# Reading the interface of a minibinder and a putative gamma-glutamylcyclotransferase

A phenylalanine sits at the end of a helix, in a site where leucines and aromatic rings mix with charged side chains. It belongs to our target, a putative gamma-glutamylcyclotransferase from Planctomycetota. What should a binder offer such a surface?

Target sequence: MNLFTYGSLMFDEVWSRLVHGAYVKRAARLRGFARRRVQGDVYPVIVRSHDGDWVDGVVYFDIDPDDLRRLDLFEADAYDRQSHVILVEGCEEHWADAYVLKDGYRHMIHDCQWDPQWFEREALPIFLGNYRGFH

Starting minibinder, 78 residues: GVILKDVYIDENGNLVLVFDVDGKYLIVYLDEDKSIFIEQNGGFTFADIVDILLEAAENSDPKDKSAIKKVLRAFVYQ

This is the structural model for those sequences.
């Protein structure tokens, strides 16, 4: 099973804290979805949108079942993991699962778009910098 | 094994999880600002604590699972 990621899981700083395995990863995109911010948080969600819309992300290939279980436990109850066709490196179609916001949770969506460069530059340092006092 | 011994809100408003892990204790505090504080005697690494939280979340009832997942997300994002 392949996993398409579009937010914090694209970044090794987050991914490596959750999974044990090493996986091939490639740039990919998912058509028919829009990426939005969650109100009061720095991470995004995706929701169904127009066929002309797409989300750029990263696919991890052949996820071990134990690592998938760890990811499912980590992800909020507001998401469904759904199978969709993705386009890998602009040319190859593959099936992959993605975490999609449940319809009943659309009230969580902020009206701002989520920007990966903003997250990496501004949010991720704050996000990882809140850790204190473990040592 | 991992045993969740207590879940409560302390006098400062922190969410507190108390674990016994093979006879060693681990206490995880989550404050209102999403900062994490740890007390332990087991020498648990960051990776060990992620594993402990995941095992506890999988094996707990819905109320405790919700509290553990809240702490887990804050901990991973530290």
């Amino acid at each position: 099973m392949n996993l398409f990621t579009y937010g914090s899981l694209m970044f090794d700083e987050v991914w490596s804290r959750l999974v044990h395995g090493a996986y091939v990863k490639r740039a990919a995109r998912l058509r028919g979805f829009a990426r939005r911010r969650v109100q009061g948080d720095v991470y995004p969600v995706i929701v169904r949108s127009h066929d002309g819309d797409w989300v750029d992300g990263v696919v991890y290939f052949d996820i071990d079942p134990d690592d998938l279980r760890r990811l499912d436990l980590f992800e909020a109850d507001a998401y469904d993991r759904q199978s969709h066709v993705i386009l890998v490196e602009g040319c190859e179609e593959h099936w992959a699962d993605a975490y999609v916001l449940k319809d009943g949770y659309r009230h969580m969506i902020h009206d701002c778009q989520w920007d990966p460069q903003w997250f990496e530059r501004e949010a991720l340092p704050i996000f990882l910098g809140n850790y204190r006092g473990f040592h | 094994g991992v045993i969740l011994k207590d879940v409560y809100i302390d006098e400062n408003g922190n969410l507190v999880l108390v674990f016994d892990v093979d006879g060693k204790y681990l206490i995880v505090y989550l404050d209102e600002d999403k900062s994490i504080f740890i007390e332990q005697n087991g020498g648990f690494t960051f990776a060990d604590i992620v594993d402990i939280l995941l095992e506890a979340a999988e094996n707990s009832d819905p109320k405790d699972k919700s509290a553990i997942k809240k702490v887990l997300r804050a901990f991973v994002y530290q």

That phenylalanine is target F74, and the binder's helix 2 meets it through L72, R73, V76 and Y77. Helix 1 lies along target R17, R69, R70 and L73, while strand 4 reaches target D41 and F134.

Every structure and outcome here comes from computation rather than measurement. Each step makes one or more swaps in the parent, the best design so far.

## Step 1: V50R, E58D, K69Y

What happens with V50R and E58D in helix 1 and K69Y in helix 2?

Prediction: The modelled interaction gets far weaker, so the parent stays. Binder K69 normally forms a salt bridge with target D77 and hydrogen bonds to the backbone of target L73 and E75. Tyrosine lacks its charge, and the shorter aspartate at 58 may struggle to reach target R69. These are inferences, since the variant cannot be placed reliably.

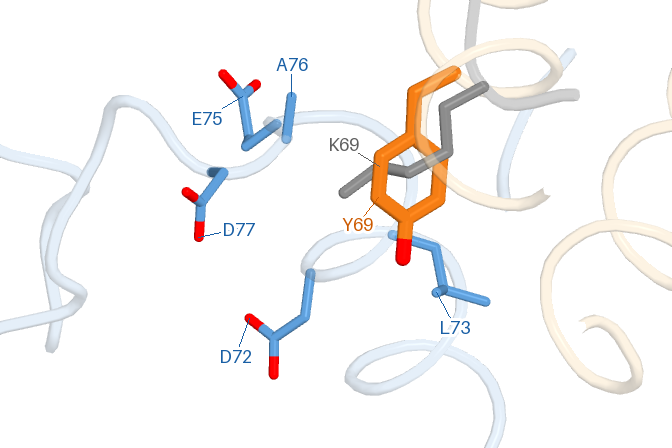
K69Y beside target D72, L73, E75 and D77, with the old side chain gray, the new one orange and target residues blue. Only one of the repeated predictions is pictured each time, with dashes for its possible hydrogen bonds; the description keeps to bonds found in a majority of the models.

## Step 2: L72Y, R73W, V76Y, Y77F

How does helix 2 fare with the aromatic set L72Y, R73W, V76Y and Y77F?

Prediction: Predicted binding is greatly reduced, and the swaps are dropped. The original side chains all gather around target F74. Several large rings may crowd one another there, but with no dependable model of the complex, we cannot single out a cause.

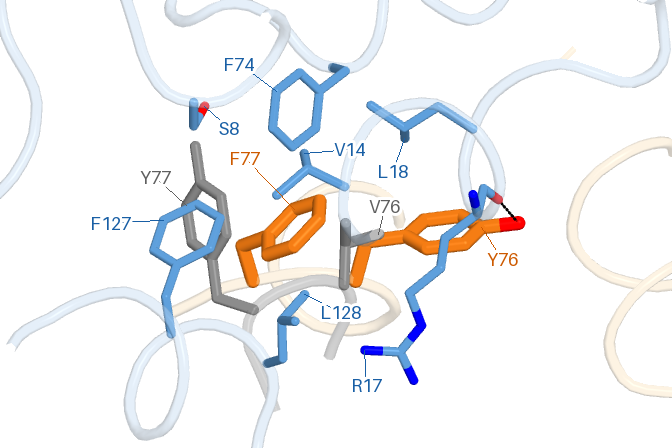
Y77F and V76Y near target R17, L18, F74 and F127.

## Step 3: D33N, K34S, R73Q, Y77D

Suppose we make D33N in a loop, K34S in strand 4, and R73Q and Y77D in helix 2. What follows?

Prediction: This variant is predicted to bind far more weakly and is set aside. Its placement is uncertain. The swaps remove the charges that pair binder K34 with target D41 and binder R73 with target E75. They also put an acid where a ring meets target F74 and F127, probably a costly place to bury a charge.

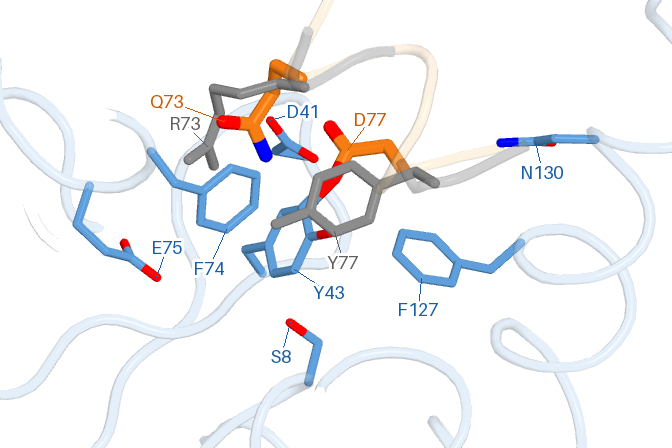
Y77D and R73Q with target Y43, F74, E75 and F127.

## Step 4: K34R, I36V, E58R, Y77K

What about K34R and I36V in strand 4, with E58R and Y77K in the helices?

Prediction: The set is expected to reduce affinity sharply, leaving the parent in place. No clear binding arrangement emerges. Arginine at 58 could repel target R69, the glutamate's former partner, while lysine at 77 brings charge toward the target's aromatic rings.

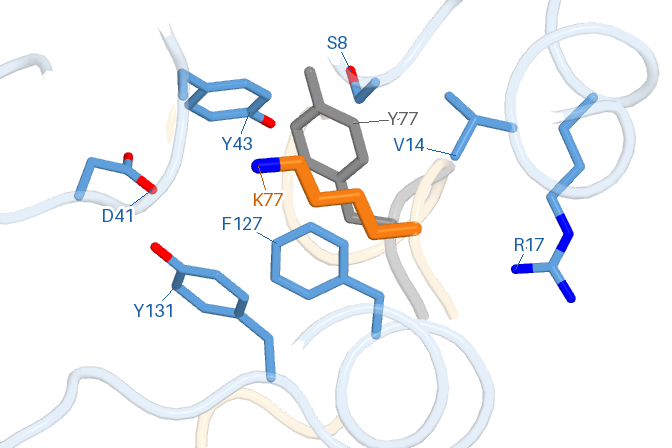
Y77K among target S8, V14, R17, F127 and Y131.

## Step 5: R73M

What does R73M in helix 2 do alone?

Prediction: Predicted binding is much weaker, so arginine stays. Binder R73 rests against target Y43 and F74, hydrogen bonds to the F74 backbone and pairs with target E75. Methionine offers a long nonpolar chain, yet the variant finds no convincing position. Because this swap stands alone, we can infer that arginine's charged, hydrogen-bonding tip matters.

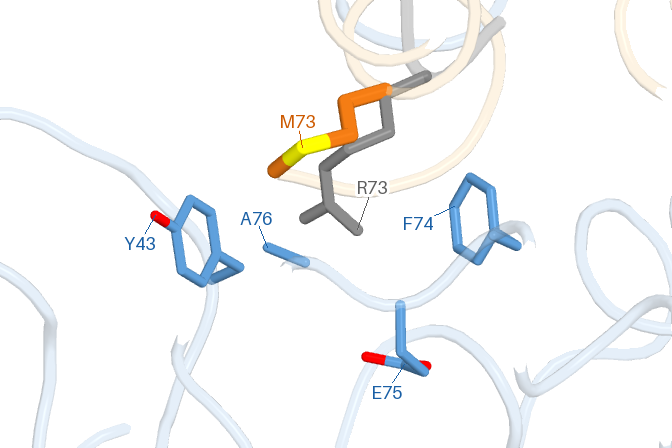
R73M next to target Y43, F74, E75 and A76.

## Step 6: V50L

V50L adds one carbon in helix 1. Which way does it move the design?

Prediction: The modelled interaction gets weaker, and the parent keeps valine. Binder V50 only grazes target R17 and R70, whereas leucine settles against target L18. That apparent gain does not explain the result.

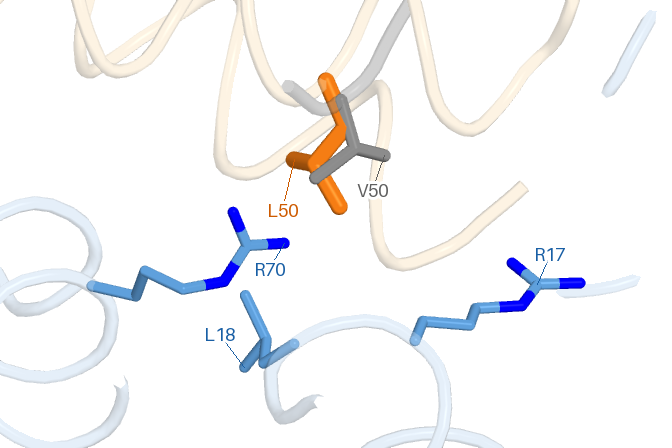
V50L with target R17, L18 and R70.

## Step 7: I38N, L54Q, K69Y, V76M

Take I38N in strand 4, L54Q in helix 1, and K69Y and V76M in helix 2. What do you expect?

Prediction: Predicted binding is heavily reduced, and nothing carries forward. The complex is too uncertain to read, so consider the parent. Polar amides replace the hydrocarbon touching target F134 from position 38 and target R70 and L73 from position 54. Binder K69 loses its charge, and methionine may fit poorly between target L18 and F74. Any of these could contribute.

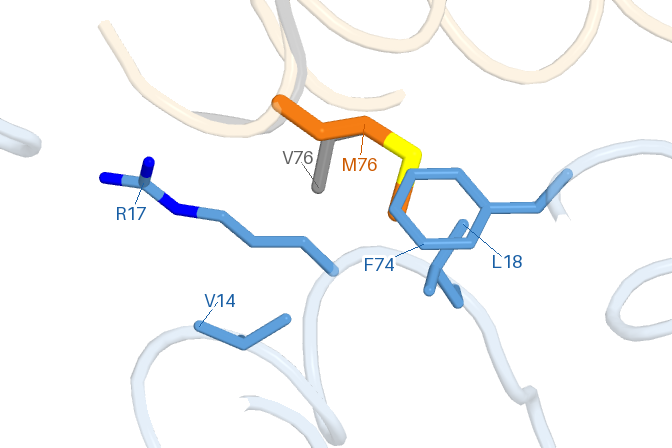
V76M, overlaid on the parent's pose, near target V14, R17, L18 and F74.

## Step 8: F46R, A47D, L53M, L72F

How does the design respond to F46R, A47D and L53M in helix 1, plus L72F in helix 2?

Prediction: The modelled interaction gets stronger, making this the new parent. Binder L72 contacts target F74, but phenylalanine also reaches target L18 and L73, plausibly filling the hydrophobic patch better. Binder R46 keeps the old ring's contact with target R17 and hydrogen bonds to its backbone, despite their like charges. Binder D47 and M53 merely brush target H20 and L73, respectively.

Elsewhere, binder S66 and K69 gain hydrogen bonds, while binder V76 loses its backbone bond to target R17. The credit belongs to the whole set.

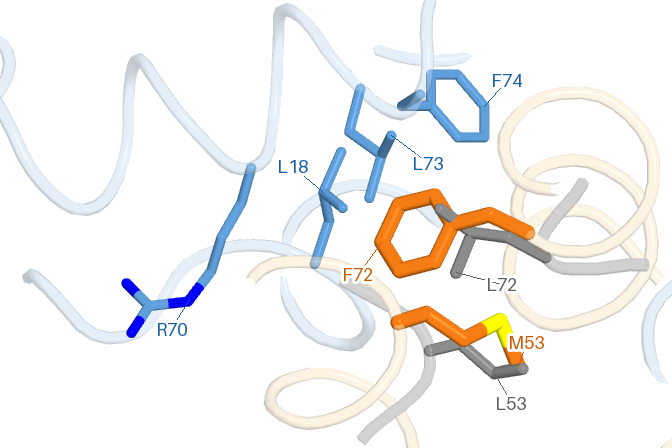
L72F and L53M beside target L18, R70, L73 and F74.

## Step 9: Y77L

What comes of Y77L, at the end of helix 2?

Prediction: This variant is predicted to bind more tightly and becomes the parent. Tyrosine touches target V14, F74 and F127. Leucine gives up V14, adds target L128 and Y131, and bonds through its backbone to target R17, although binder V76 loses contact with that arginine. A compact hydrophobic side chain apparently sits better here, with no need for a ring or hydroxyl.

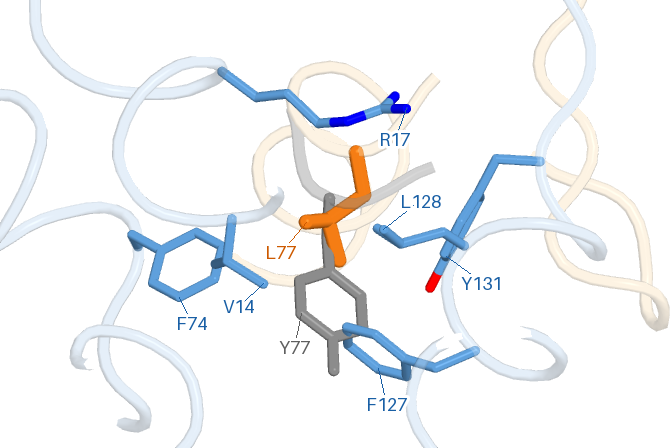
Y77L, with the old binder overlaid on the new pose, among target R17, F74, F127, L128 and Y131.

## Step 10: F37Y, V50L, L54V

What if F37Y in strand 4 accompanies V50L and L54V in helix 1?

Prediction: Predicted binding is improved, and all three swaps enter the parent. The ring at 37 shifts from target H135 to F134. Position 50 still meets target R70, and position 54 still meets target R69, R70 and L73. Binder D47 gains hydrogen bonds to target H20 and R70, while those that binder S66 and K69 gained in step 8 disappear.

Recall that V50L alone is unfavorable in step 6. Perhaps the smaller residue at 54, one turn away, makes room, but no variant isolates that idea.

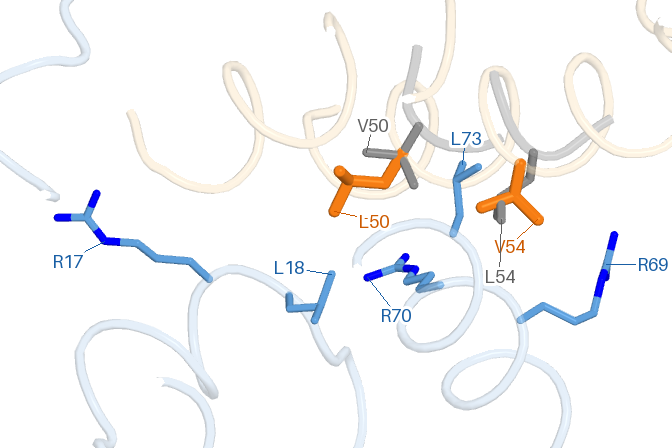
L54V and V50L with target R17, L18, R69, R70 and L73.

## Step 11: I36V, Y37T, F72L

Where do I36V and Y37T in strand 4 and F72L in helix 2 take us?

Prediction: Predicted binding is far weaker, and the parent stands. Leucine at 72 keeps target L73 and F74 but no longer reaches L18 or R70. Threonine at 37 loses target F134, and position 36 loses its faint contacts. Reduced coverage by both rings is a likely explanation.

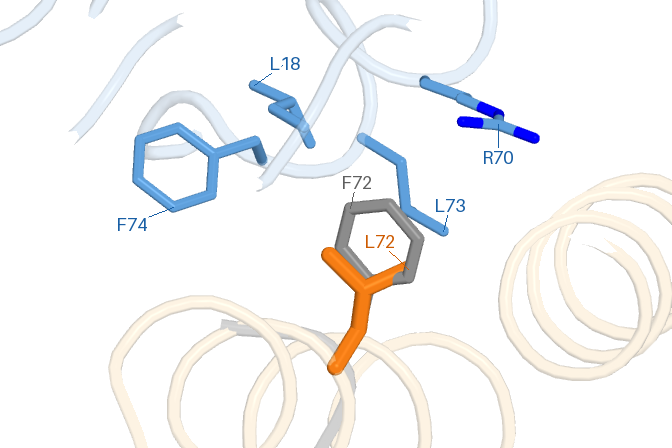
F72L near target L18, R70, L73 and F74.

## Step 12: S35K, I36V, F75L

What is the effect of S35K and I36V in strand 4 with F75L in helix 2?

Prediction: Predicted binding is essentially unchanged, so we keep the parent. Position 35 loses target R132, position 36 stops skimming the same loop, and neither residue at 75 holds a lasting target contact. These positions look peripheral, which suggests that I36V is not the main trouble in step 11.

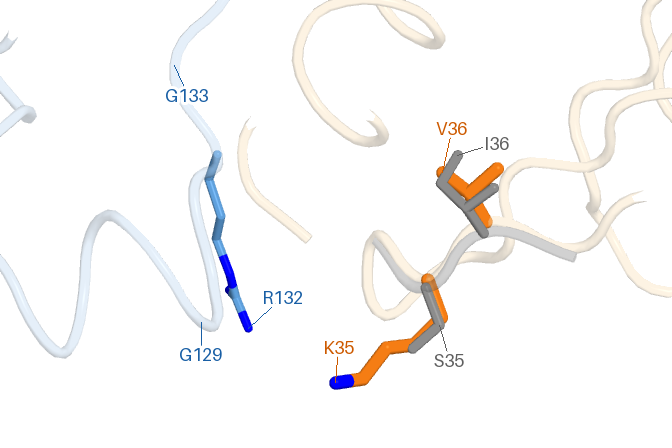
S35K and I36V beside target G129, R132 and G133.

## Step 13: K34L, S35Q, E58Q

And K34L and S35Q in strand 4, together with E58Q in helix 1?

Prediction: The modelled interaction stays about as strong, and the parent is retained. Position 34 trades target Y131 for R132, which position 35 releases. Glutamine at 58 gives up the salt bridge to target R69, while binder K69 gains a hydrogen bond to the backbone of target D72. That salt bridge seems dispensable, or its loss is offset.

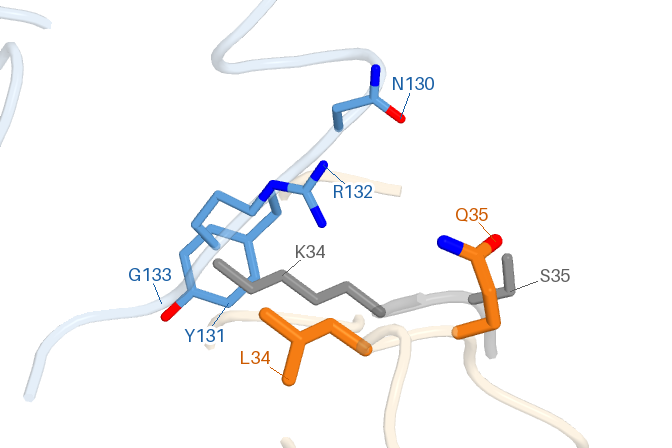
K34L and S35Q with target N130, Y131, R132 and G133.

## Step 14: V54Y, F72V, Q78T

Consider V54Y in helix 1, F72V in helix 2 and Q78T at the chain's end. How do they fare?

Prediction: They are expected to reduce affinity greatly and are not kept. No trustworthy complex results. Valine probably cannot span target L18, R70, L73 and F74 as binder F72 does, and tyrosine at 54 may crowd the target's helix. Threonine also shortens the reach of binder Q78, which lies against target Y131 and R132.

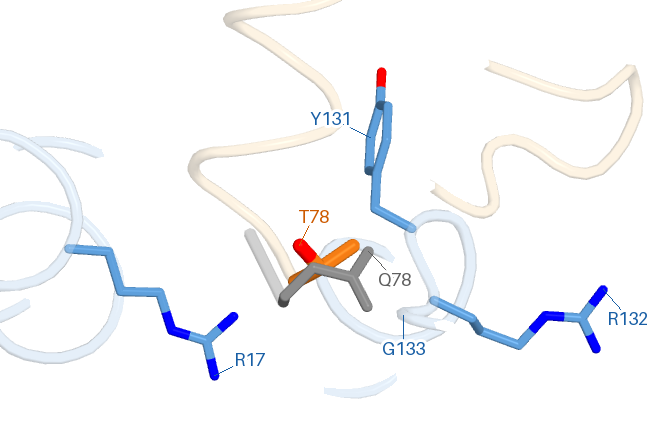
Q78T near target R17, Y131, R132 and G133.

## Step 15: Y37F, L50V, F72A, L77V

What happens when Y37F, L50V, F72A and L77V trim strand 4 and both helices?

Prediction: The design is predicted to bind much more weakly, so the parent remains. Alanine at 72 touches only target L73. Valine at 77 keeps target F127 and the backbone bond to target R17, but loses F74 and Y131. Position 50 still meets target R70, though position 37 disengages and binder D47 loses its bonds to target H20 and R70. Withdrawal from target F74 plausibly accounts for part of the decline.

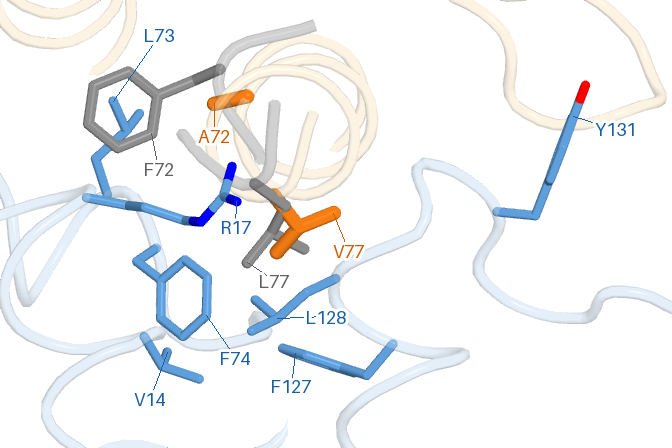
L77V and F72A among target R17, L73, F74, F127 and Y131.

## Step 16: K34A, F72E, V76W, Q78W

What would you guess for K34A in strand 4, F72E and V76W in helix 2, and Q78W just beyond?

Prediction: The modelled interaction gets far weaker, and the swaps are discarded. The variant has no well-defined placement. Glutamate at 72 would bring charge into a largely hydrophobic patch, and tryptophan may overfill the space binder V76 occupies beside target R17, L18 and F74. The swaps at 34 and 78 could also disturb contacts with target Y131.

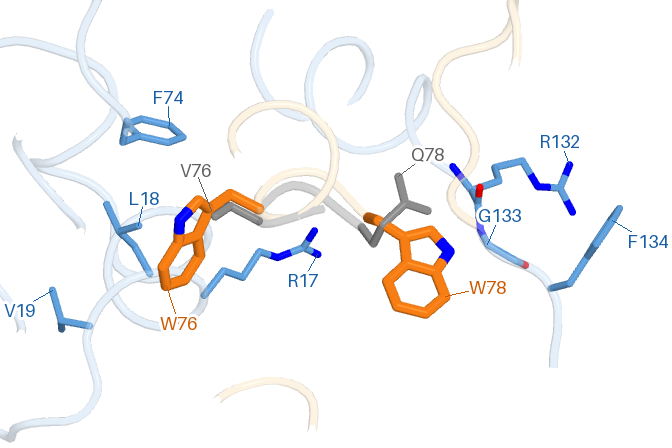
V76W and Q78W, overlaid on the parent's pose, near target R17, L18, F74, R132 and F134.

## What does this target want?

The best design is the one from step 10, predicted to bind far more tightly than the start. It carries F37Y, F46R, A47D, V50L, L53M, L54V, L72F and Y77L.

Final sequence: GVILKDVYIDENGNLVLVFDVDGKYLIVYLDEDKSIYIEQNGGFTRDDILDIMVEAAENSDPKDKSAIKKVFRAFVLQ

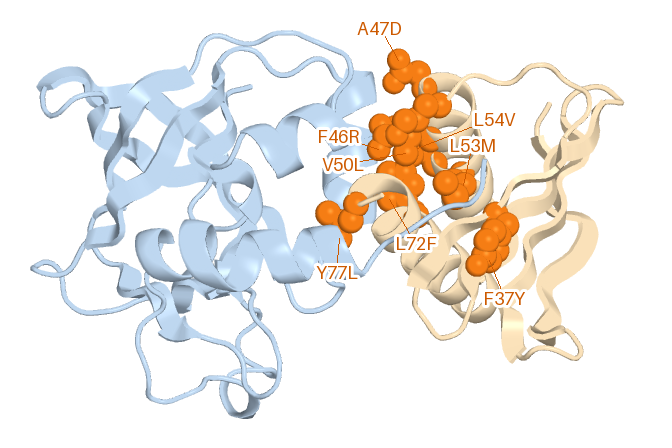
The final complex, with the target pale blue, the binder pale orange and side chains that differ from the start as orange spheres.

The predictions favor a hydrophobic face on helix 2 around target F74: a broad phenylalanine at 72, a compact valine at 76 and a leucine at 77. Beside it, they favor binder R73 and K69, whose positive tips bond to the target's backbone, with K69 also pairing with target D77. Single swaps support the choices at 73 and 77, while the others rest on grouped changes.

In helix 1, the favored design sets nonpolar residues at 50 and 54 along target R70, offers that arginine the acids D47 and D51, and bonds binder R46 to the backbone of target R17. An aromatic residue at 37 covers target F134. Binder positions 34, 35, 36, 58 and 75 tolerate at least some change.

The predictions disfavor combinations that shrink 72, put charge at 72 or 77, enlarge 76, or strip the positive charge from 69 or 73.